Interviewer: How does a nanobody grip a surface where acidic side chains and exposed backbone, both needing polar partners, lie among greasy patches? That is the problem at this site on a glyoxalase from an Oscillospiraceae bacterium.

The target is: MRLKNILIVVKDIEKSRKFCHDLFGIDLVLDNDGNMILTEGLVLQDEKIWKSFLDKDIVPKSDSCELYFEEQDIESFVEKLERLYPTIEYVNHFMTHSWGQRVIRFYDLDGNLIEVGTPM

The starting nanobody is: EVQLVESGGGLVQPGGSLRLSCAASGFTFSNHAMSWVRQAPGKGLEWVSYITAYTGISNYADSVKGRFTISRDNSKNTLYLQMNSLRAEDTASYYCARAKYTVYEYDVWGQGTLVTVSS

Structure prediction before any mutation:
């Protein structure tokens, strides 16, 4: 058994592909019209299609799941983040965990929770 | 309750100055980018300026660039707009708005403050 993919639901798949590339260096692997497989096993799924599959509304900012990324130069990352995506909503600015790691948390374009932290 | 309350509008002569304030409550102000948006009488909404949450990167519509300055004081939960060299075409209701994921999406709005520029 192997974890194959992590899927996130997005309103504008092309904007989300660009967002992932600009911030995280994640690239398109396969475009299946409304479903994009990116590097690292991340999948972008069109929200309208996903709603029709589940027959349910999609809940942004559910916070039940997060994508976690490592960044050594986290200050430069925050500068890039706010320059390229000035309307980004933080959950927290810099905080230090009790074990010494520095992190930020924010929502992506669709309310999916993202954490960026310094290497442990 | 999430609220934005603008103040500082009024009547001013062309070439004059005003400072608008926007008091925020009911949410963590420092986590959000903020914008000023205006609506001239009988016209649609026009974005004026934004400021980012943490680094304070700011941008302006071409119509106000060089005359208006956006700022924020996160310790006071307050957004500001300094308006200098006012012109008749700046006459509008000015709204404070909390930015969402895009520069054109706002999920919280104030009631607005009227600025009238008249000779």
């Amino acid at each position: 058994m192997r974890l194959k993919n992590i899927l996130i639901v997005v309103k504008d798949i092309e904007k989300s592909r660009k967002f992932c590339h600009d911030l995280f260096g994640i690239d398109l692997v396969l475009d299946n019209d409304g479903n994009m497989i990116l590097t690292e096993g991340l999948v972008l799924q069109d929200e309208k299609i996903w709603k029709s599959f589940l027959d349910k509304d999609i809940v942004p900012k559910s916070d039940s799941c997060e994508l976690y990324f490592e960044e050594q130069d986290i200050e430069s990352f925050v500068e890039k983040l706010e320059r390229l995506y000035p309307t980004i909503e933080y959950v927290n600015h810099f905080m230090t965990h009790s074990w010494g790691q520095r992190v930020i948390r924010f929502y992506d374009l669709d309310g999916n929770l993202i954490e960026v932290g310094t290497p442990m | 309750e999430v609220q934005l309350v603008e103040s500082g509008g009024g009547l001013v002569q062309p070439g004059g100055s005003l400072r608008l304030s926007c008091a925020a409550s009911g949410f963590t102000f420092s986590n959000h980018a903020m914008s000023w948006v205006r609506q001239a009488p009988g016209k649609g909404l026009e974005w004026v300026s934004y400021i980012t949450a943490y680094t304070g990167i700011s941008n302006y519509a071409d119509s106000v660039k060089g005359r208006f300055t956006i700022s924020r004081d996160n310790s006071k939960n307050t957004l500001y707009l300094q308006m200098n060299s006012l012109r008749a075409e700046d006459t509008a209701s000015y709204y404070c708005a909390r930015a969402k994921y895009t520069v054109y999406e706002y999920d919280v709005w104030g009631q607005g403050t009227l600025v009238t520029v008249s000779s």

Designer: Its three binding loops, CDR1 to CDR3, face a helix, a strand and nearby loops. All structures and changes in binding here are computed predictions, not laboratory measurements. Numbering is sequential along each chain, not by antibody convention.

Interviewer: The first step puts proline in place of Asn31 in CDR1 and phenylalanine in place of Tyr101 in CDR3. What happens?

Designer: Asn31 hydrogen-bonds to the backbone of target Tyr90 and Val91; Tyr101 bonds through its backbone to target Thr87 and touches Leu109. The pair underperforms in silico. No reliable pose emerges, though proline's lack of a backbone NH may contribute.

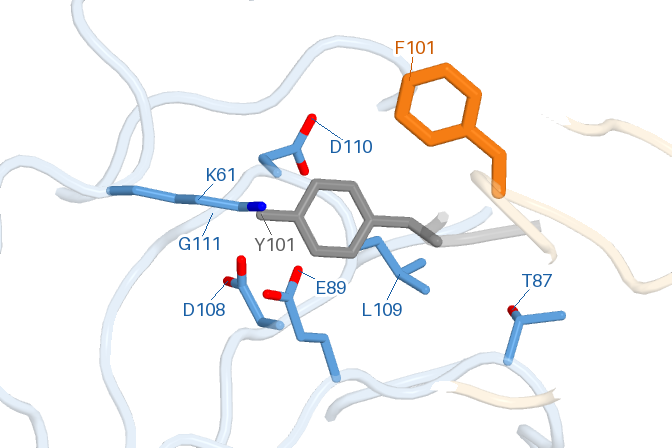
Phenylalanine (orange) in place of Tyr101 (gray), with target residues including Thr87 and Leu109 in blue. Here and below, any dashes link polar atoms that lie close in one sampled model; the text follows the consensus of the predictions, so the two can differ.

Interviewer: From the start again, valine in place of Tyr54 in CDR2 and proline in place of Val103 in CDR3?

Designer: Tyr54 lies against target Val78, Tyr90, His93 and Phe94, and Val103 against target Pro86 and Thr87. This is predicted to bind better and becomes the running best. Val54 trades packing against target Phe94 for Glu82, while Pro103 keeps only target Thr87. Proline may stiffen the loop, but either edit could be responsible.

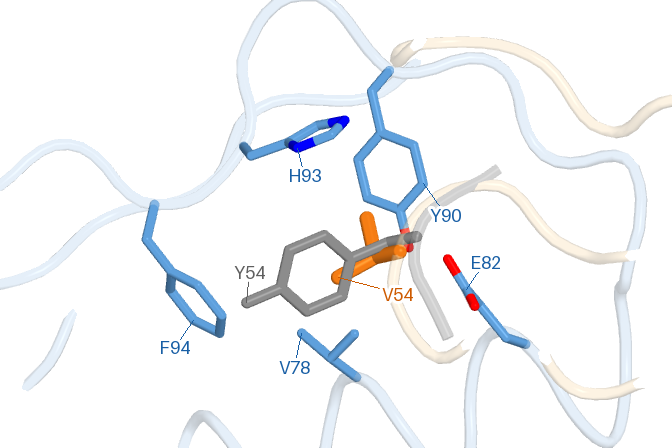
Valine in place of Tyr54, near target Val78, Glu82, Tyr90 and His93.

Interviewer: In CDR2, glycine in place of Thr52 and leucine in place of Val54?

Designer: Thr52 hydrogen-bonds to Glu82 on the target helix and touches Pro86; Val54 covers the patch around target Val78. The result is far inferior by the score, with no dependable pose. Losing threonine's hydroxyl is one possible cause.

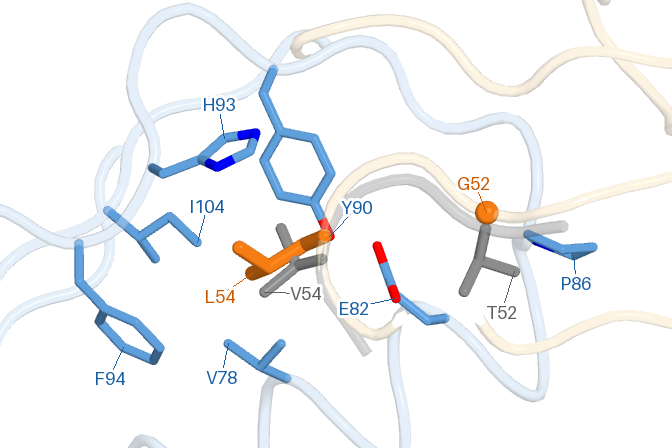
Glycine in place of Thr52 and leucine in place of Val54, near target Glu82 and Tyr90.

Interviewer: Tyrosine back in place of Val54, with aspartate in place of Thr102 in CDR3?

Designer: Val54 sits on that patch, while Thr102 only grazes target Thr87. Predicted binding is about level, so neither edit stays. Tyr54 touches target His93 and Phe94. Binder Tyr101 gains packing but loses its bond to target Thr87, changes that may cancel.

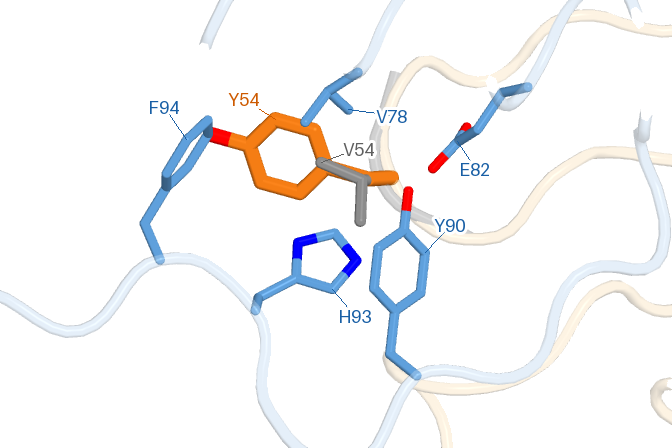
Tyrosine in place of Val54, near target His93 and Phe94.

Interviewer: Serine in place of both Ala53 and Val54?

Designer: Both touch target Tyr90, and valine also reaches Val78, Glu82 and His93. This is predicted to bind worse. Both serines hydrogen-bond to target Glu82, but valine's packing disappears. Polar bonds, which compete with water, probably fail to repay that loss.

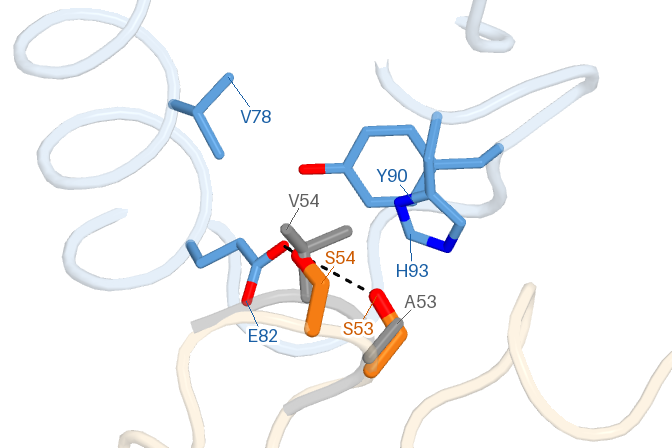
Serine in place of Ala53 and Val54, near target Glu82 and Tyr90.

Interviewer: Glycine in place of Thr102, alone?

Designer: That threonine just brushes target Thr87. The variant roughly ties in silico and is not kept. Glycine's backbone bonds to target Thr87 while binder Lys100 and Tyr101 lose their bonds to it, apparently an even trade.

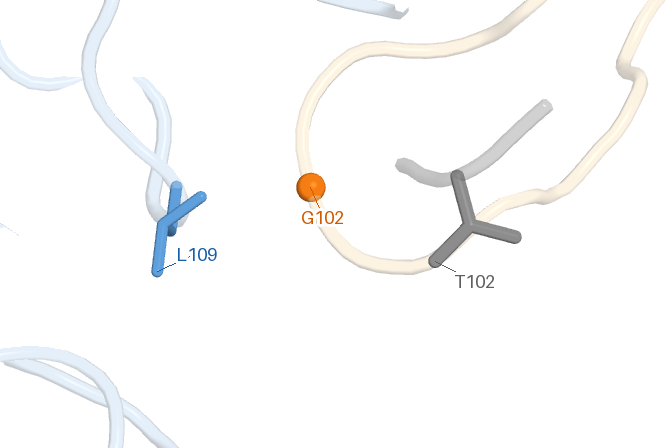
Glycine in place of Thr102 near target Leu109, with the old binder laid onto the new pose.

Interviewer: Glycine in place of both Thr52 and Ala53?

Designer: Thr52 holds target Glu82 and Pro86, and Ala53 meets target Tyr90. This underperforms heavily in silico. The pose is uncertain, but adjacent glycines plausibly remove contacts and loosen CDR2.

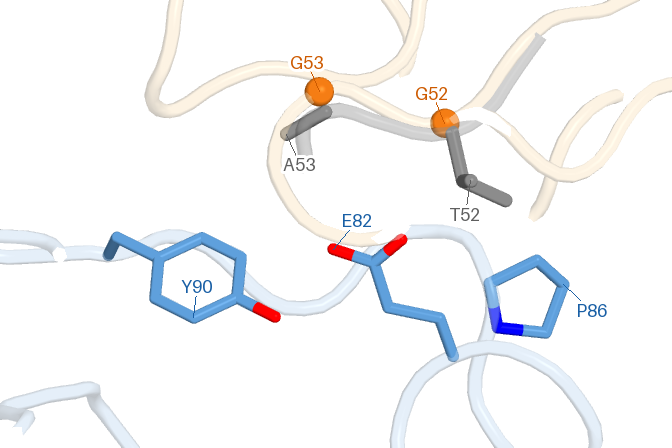
Glycine in place of Thr52 and Ala53, laid onto the earlier pose near target Glu82, Pro86 and Tyr90.

Interviewer: Leucine in place of Tyr50 in CDR2, and serine in place of Tyr101?

Designer: Tyr50 rests on target Pro86, and Tyr101's backbone bonds to target Thr87. The pair is superior by the score and becomes the running best. Both contacts persist. Ser101 also touches target Ile88 and bonds to the backbone of Glu89 and Tyr107, while binder Thr102 bonds to target Leu109's backbone. A small side chain probably lets the loop settle closer, though leucine's share is unknown.

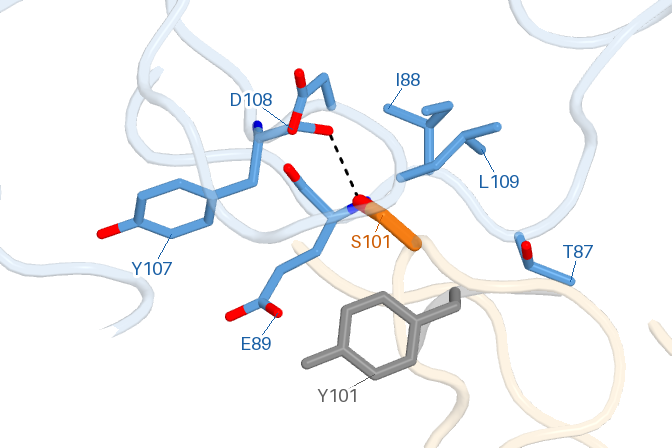
Serine in place of Tyr101 near target Ile88, Glu89 and Tyr107, with the old binder laid onto the new pose.

Interviewer: Glutamine in place of Ser30 in CDR1, and asparagine in place of Thr52?

Designer: Ser30's backbone bonds to target His93, and Thr52's hydroxyl to target Glu82. Predicted binding is far worse. Gln30 adds packing against target His93; Asn52 still touches target Glu82 but makes no hydrogen bond. Polarity alone seems insufficient without suitable geometry.

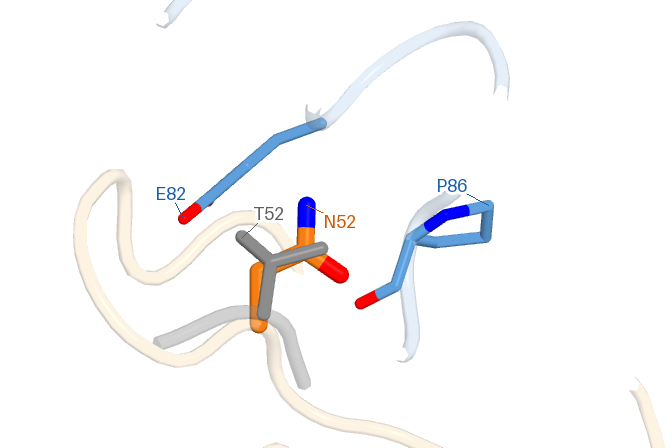
Asparagine in place of Thr52, near target Glu82 and Pro86.

Interviewer: Tyrosine in place of Thr52, and arginine in place of Ser101?

Designer: The existing hydroxyls bond to target Glu82 and the target backbone, respectively. By the score, this is far inferior. No trustworthy pose results; both replacements may be too bulky.

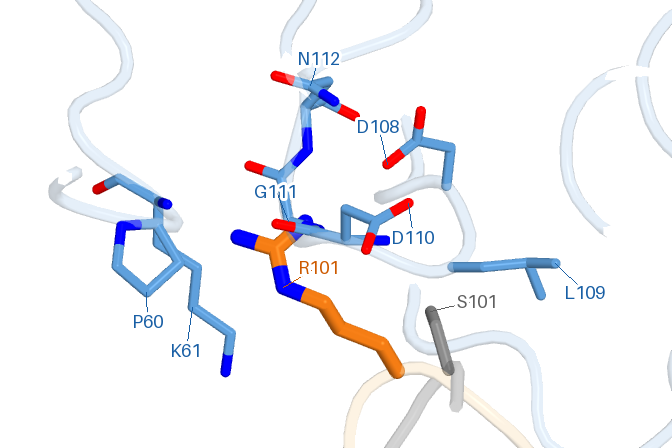
Arginine in place of Ser101, laid onto the earlier pose near target Lys61, Asp108 and Leu109.

Interviewer: What about aspartate in place of Ser101?

Designer: Serine touches target Ile88 and bonds to the backbone of Glu89 and Tyr107. Aspartate underperforms in silico. Only its backbone bond to target Thr87 remains. A carboxylate cannot donate hydrogen bonds as serine does, and nearby target acids may repel it.

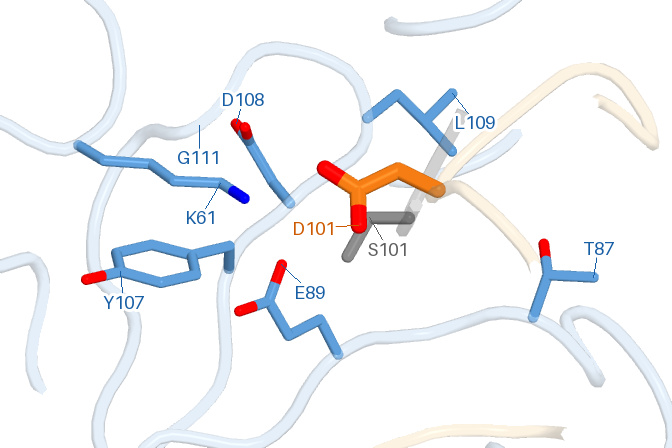
Aspartate in place of Ser101, near target Thr87, Glu89 and Tyr107.

Interviewer: Isoleucine in place of Thr52, and serine in place of Thr102?

Designer: Thr52 bonds to target Glu82, and Thr102 to target Leu109's backbone. The variant is predicted to bind much worse. Both bonds vanish, as does binder Val54's backbone bond to target Glu82. Isoleucine branches like threonine, which suggests that shape cannot replace the hydroxyl, although serine may contribute.

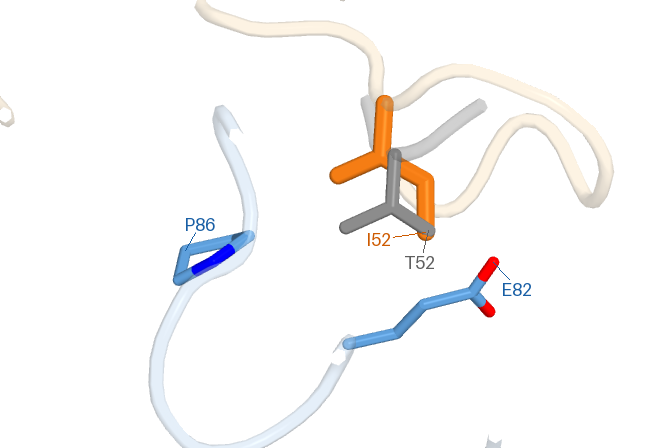
Isoleucine in place of Thr52, near target Glu82 and Pro86.

Interviewer: And glycine in place of Thr52 by itself?

Designer: Threonine bonds to target Glu82 and nestles against it and Pro86. This single edit underperforms severely in silico. Glycine hardly reaches either residue. That isolates Thr52's importance, and its loss could explain the earlier pairs that replace it.

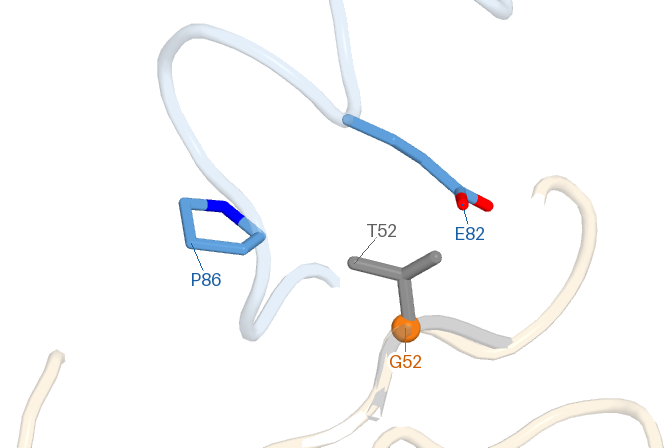
Glycine in place of Thr52, near target Glu82 and Pro86.

Interviewer: Tyrosine in place of Ser30, and threonine in place of Asp107 in CDR3?

Designer: Ser30's backbone bonds to target His93, while binder Asp107 sits near the similarly charged target Glu89. The pair is inferior by the score. Tyrosine adds packing on target His93 and the acid pairing goes, but binder Ala33, Leu50 and Ser101 lose contacts with target Pro86 or Thr87. Those losses may outweigh the gains.

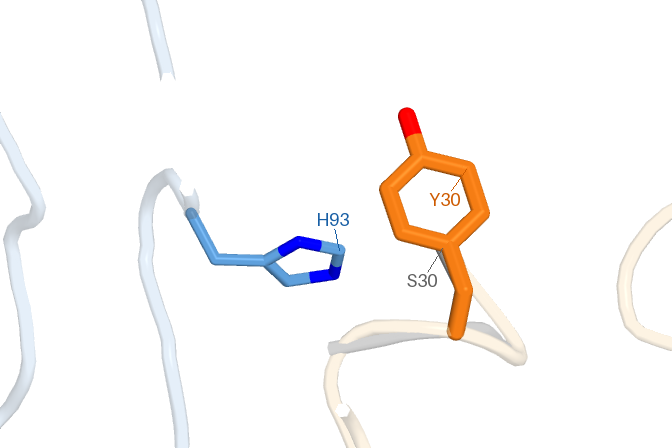
Tyrosine in place of Ser30, beside target His93.

Interviewer: Glycine in place of Tyr104 in CDR3?

Designer: This tyrosine has no lasting contact with the target. The edit outperforms in silico, giving a new running best. Glycine has none either, so the contacts do not explain the gain.

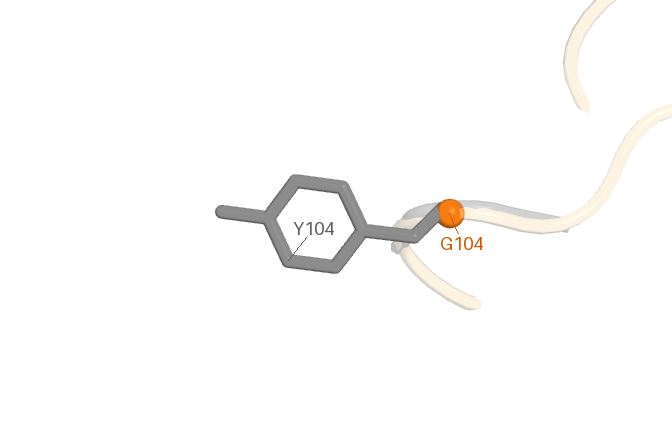
Glycine in place of Tyr104, with no target residue close enough to draw.

Interviewer: Arginine in place of Ala53?

Designer: Alanine's methyl rests against target Tyr90. Arginine is predicted to bind far worse. It gains a bond to target His93, but binder Ser30 loses its own, and binder Thr52 loses its bond to target Glu82. The long side chain probably displaces its neighbours.

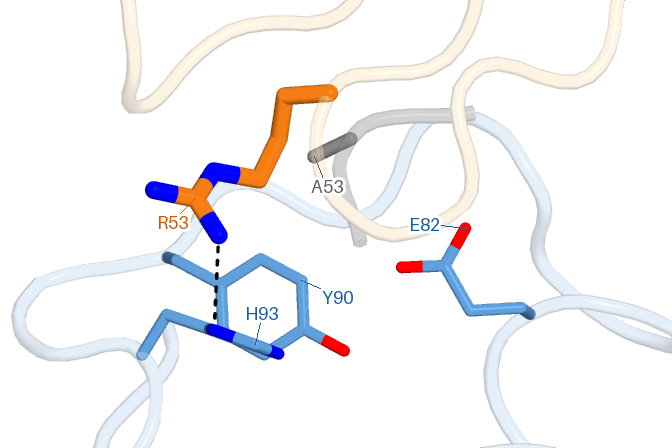
Arginine in place of Ala53, near target Glu82, Tyr90 and His93.

Interviewer: Methionine in place of Val54, and threonine in place of Lys100 in CDR3?

Designer: Val54 covers the patch around target Val78, and Lys100's backbone bonds to target Thr87. By the score, little changes, so the running best stands. Methionine covers that patch and reaches target Phe94, while threonine keeps the backbone bond. Each seems to do its predecessor's job.

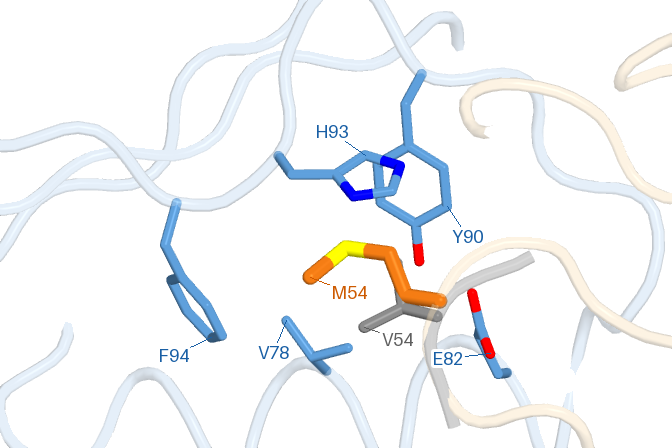
Methionine in place of Val54, near target Val78, Tyr90, His93 and Phe94.

Interviewer: Which design is best overall?

Designer: The one carrying Leu50, Val54, Ser101, Pro103 and Gly104. It has a confidently modelled interface and is predicted to bind far better than the start.

Its sequence is: EVQLVESGGGLVQPGGSLRLSCAASGFTFSNHAMSWVRQAPGKGLEWVSLITAVTGISNYADSVKGRFTISRDNSKNTLYLQMNSLRAEDTASYYCARAKSTPGEYDVWGQGTLVTVSS

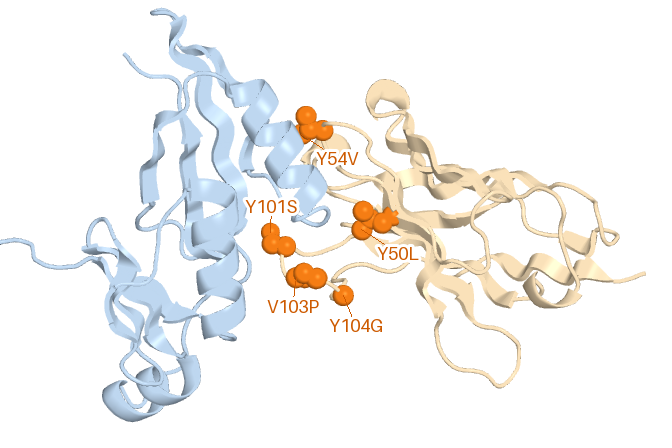
The final complex, with the target pale blue, the binder pale orange and side chains that differ from the start as orange spheres.

Interviewer: So what does this target want from a binder?

Designer: The predictions favor small, well-placed hydroxyls: binder Thr52 above all, joined by Thr55 at target Glu82, and Ser101 and Thr102 against the target backbone. Binder Ser30 and Asn31 bond along the target strand and adjoining loop. For packing, they favor alanine at binder position 53 and a hydrophobic side chain at 54, where size seems flexible, with Leu50 covering target Pro86. They disfavor replacing Thr52, arginine at 53, aspartate at 101, and adding polar contacts at the expense of existing packing or bonds.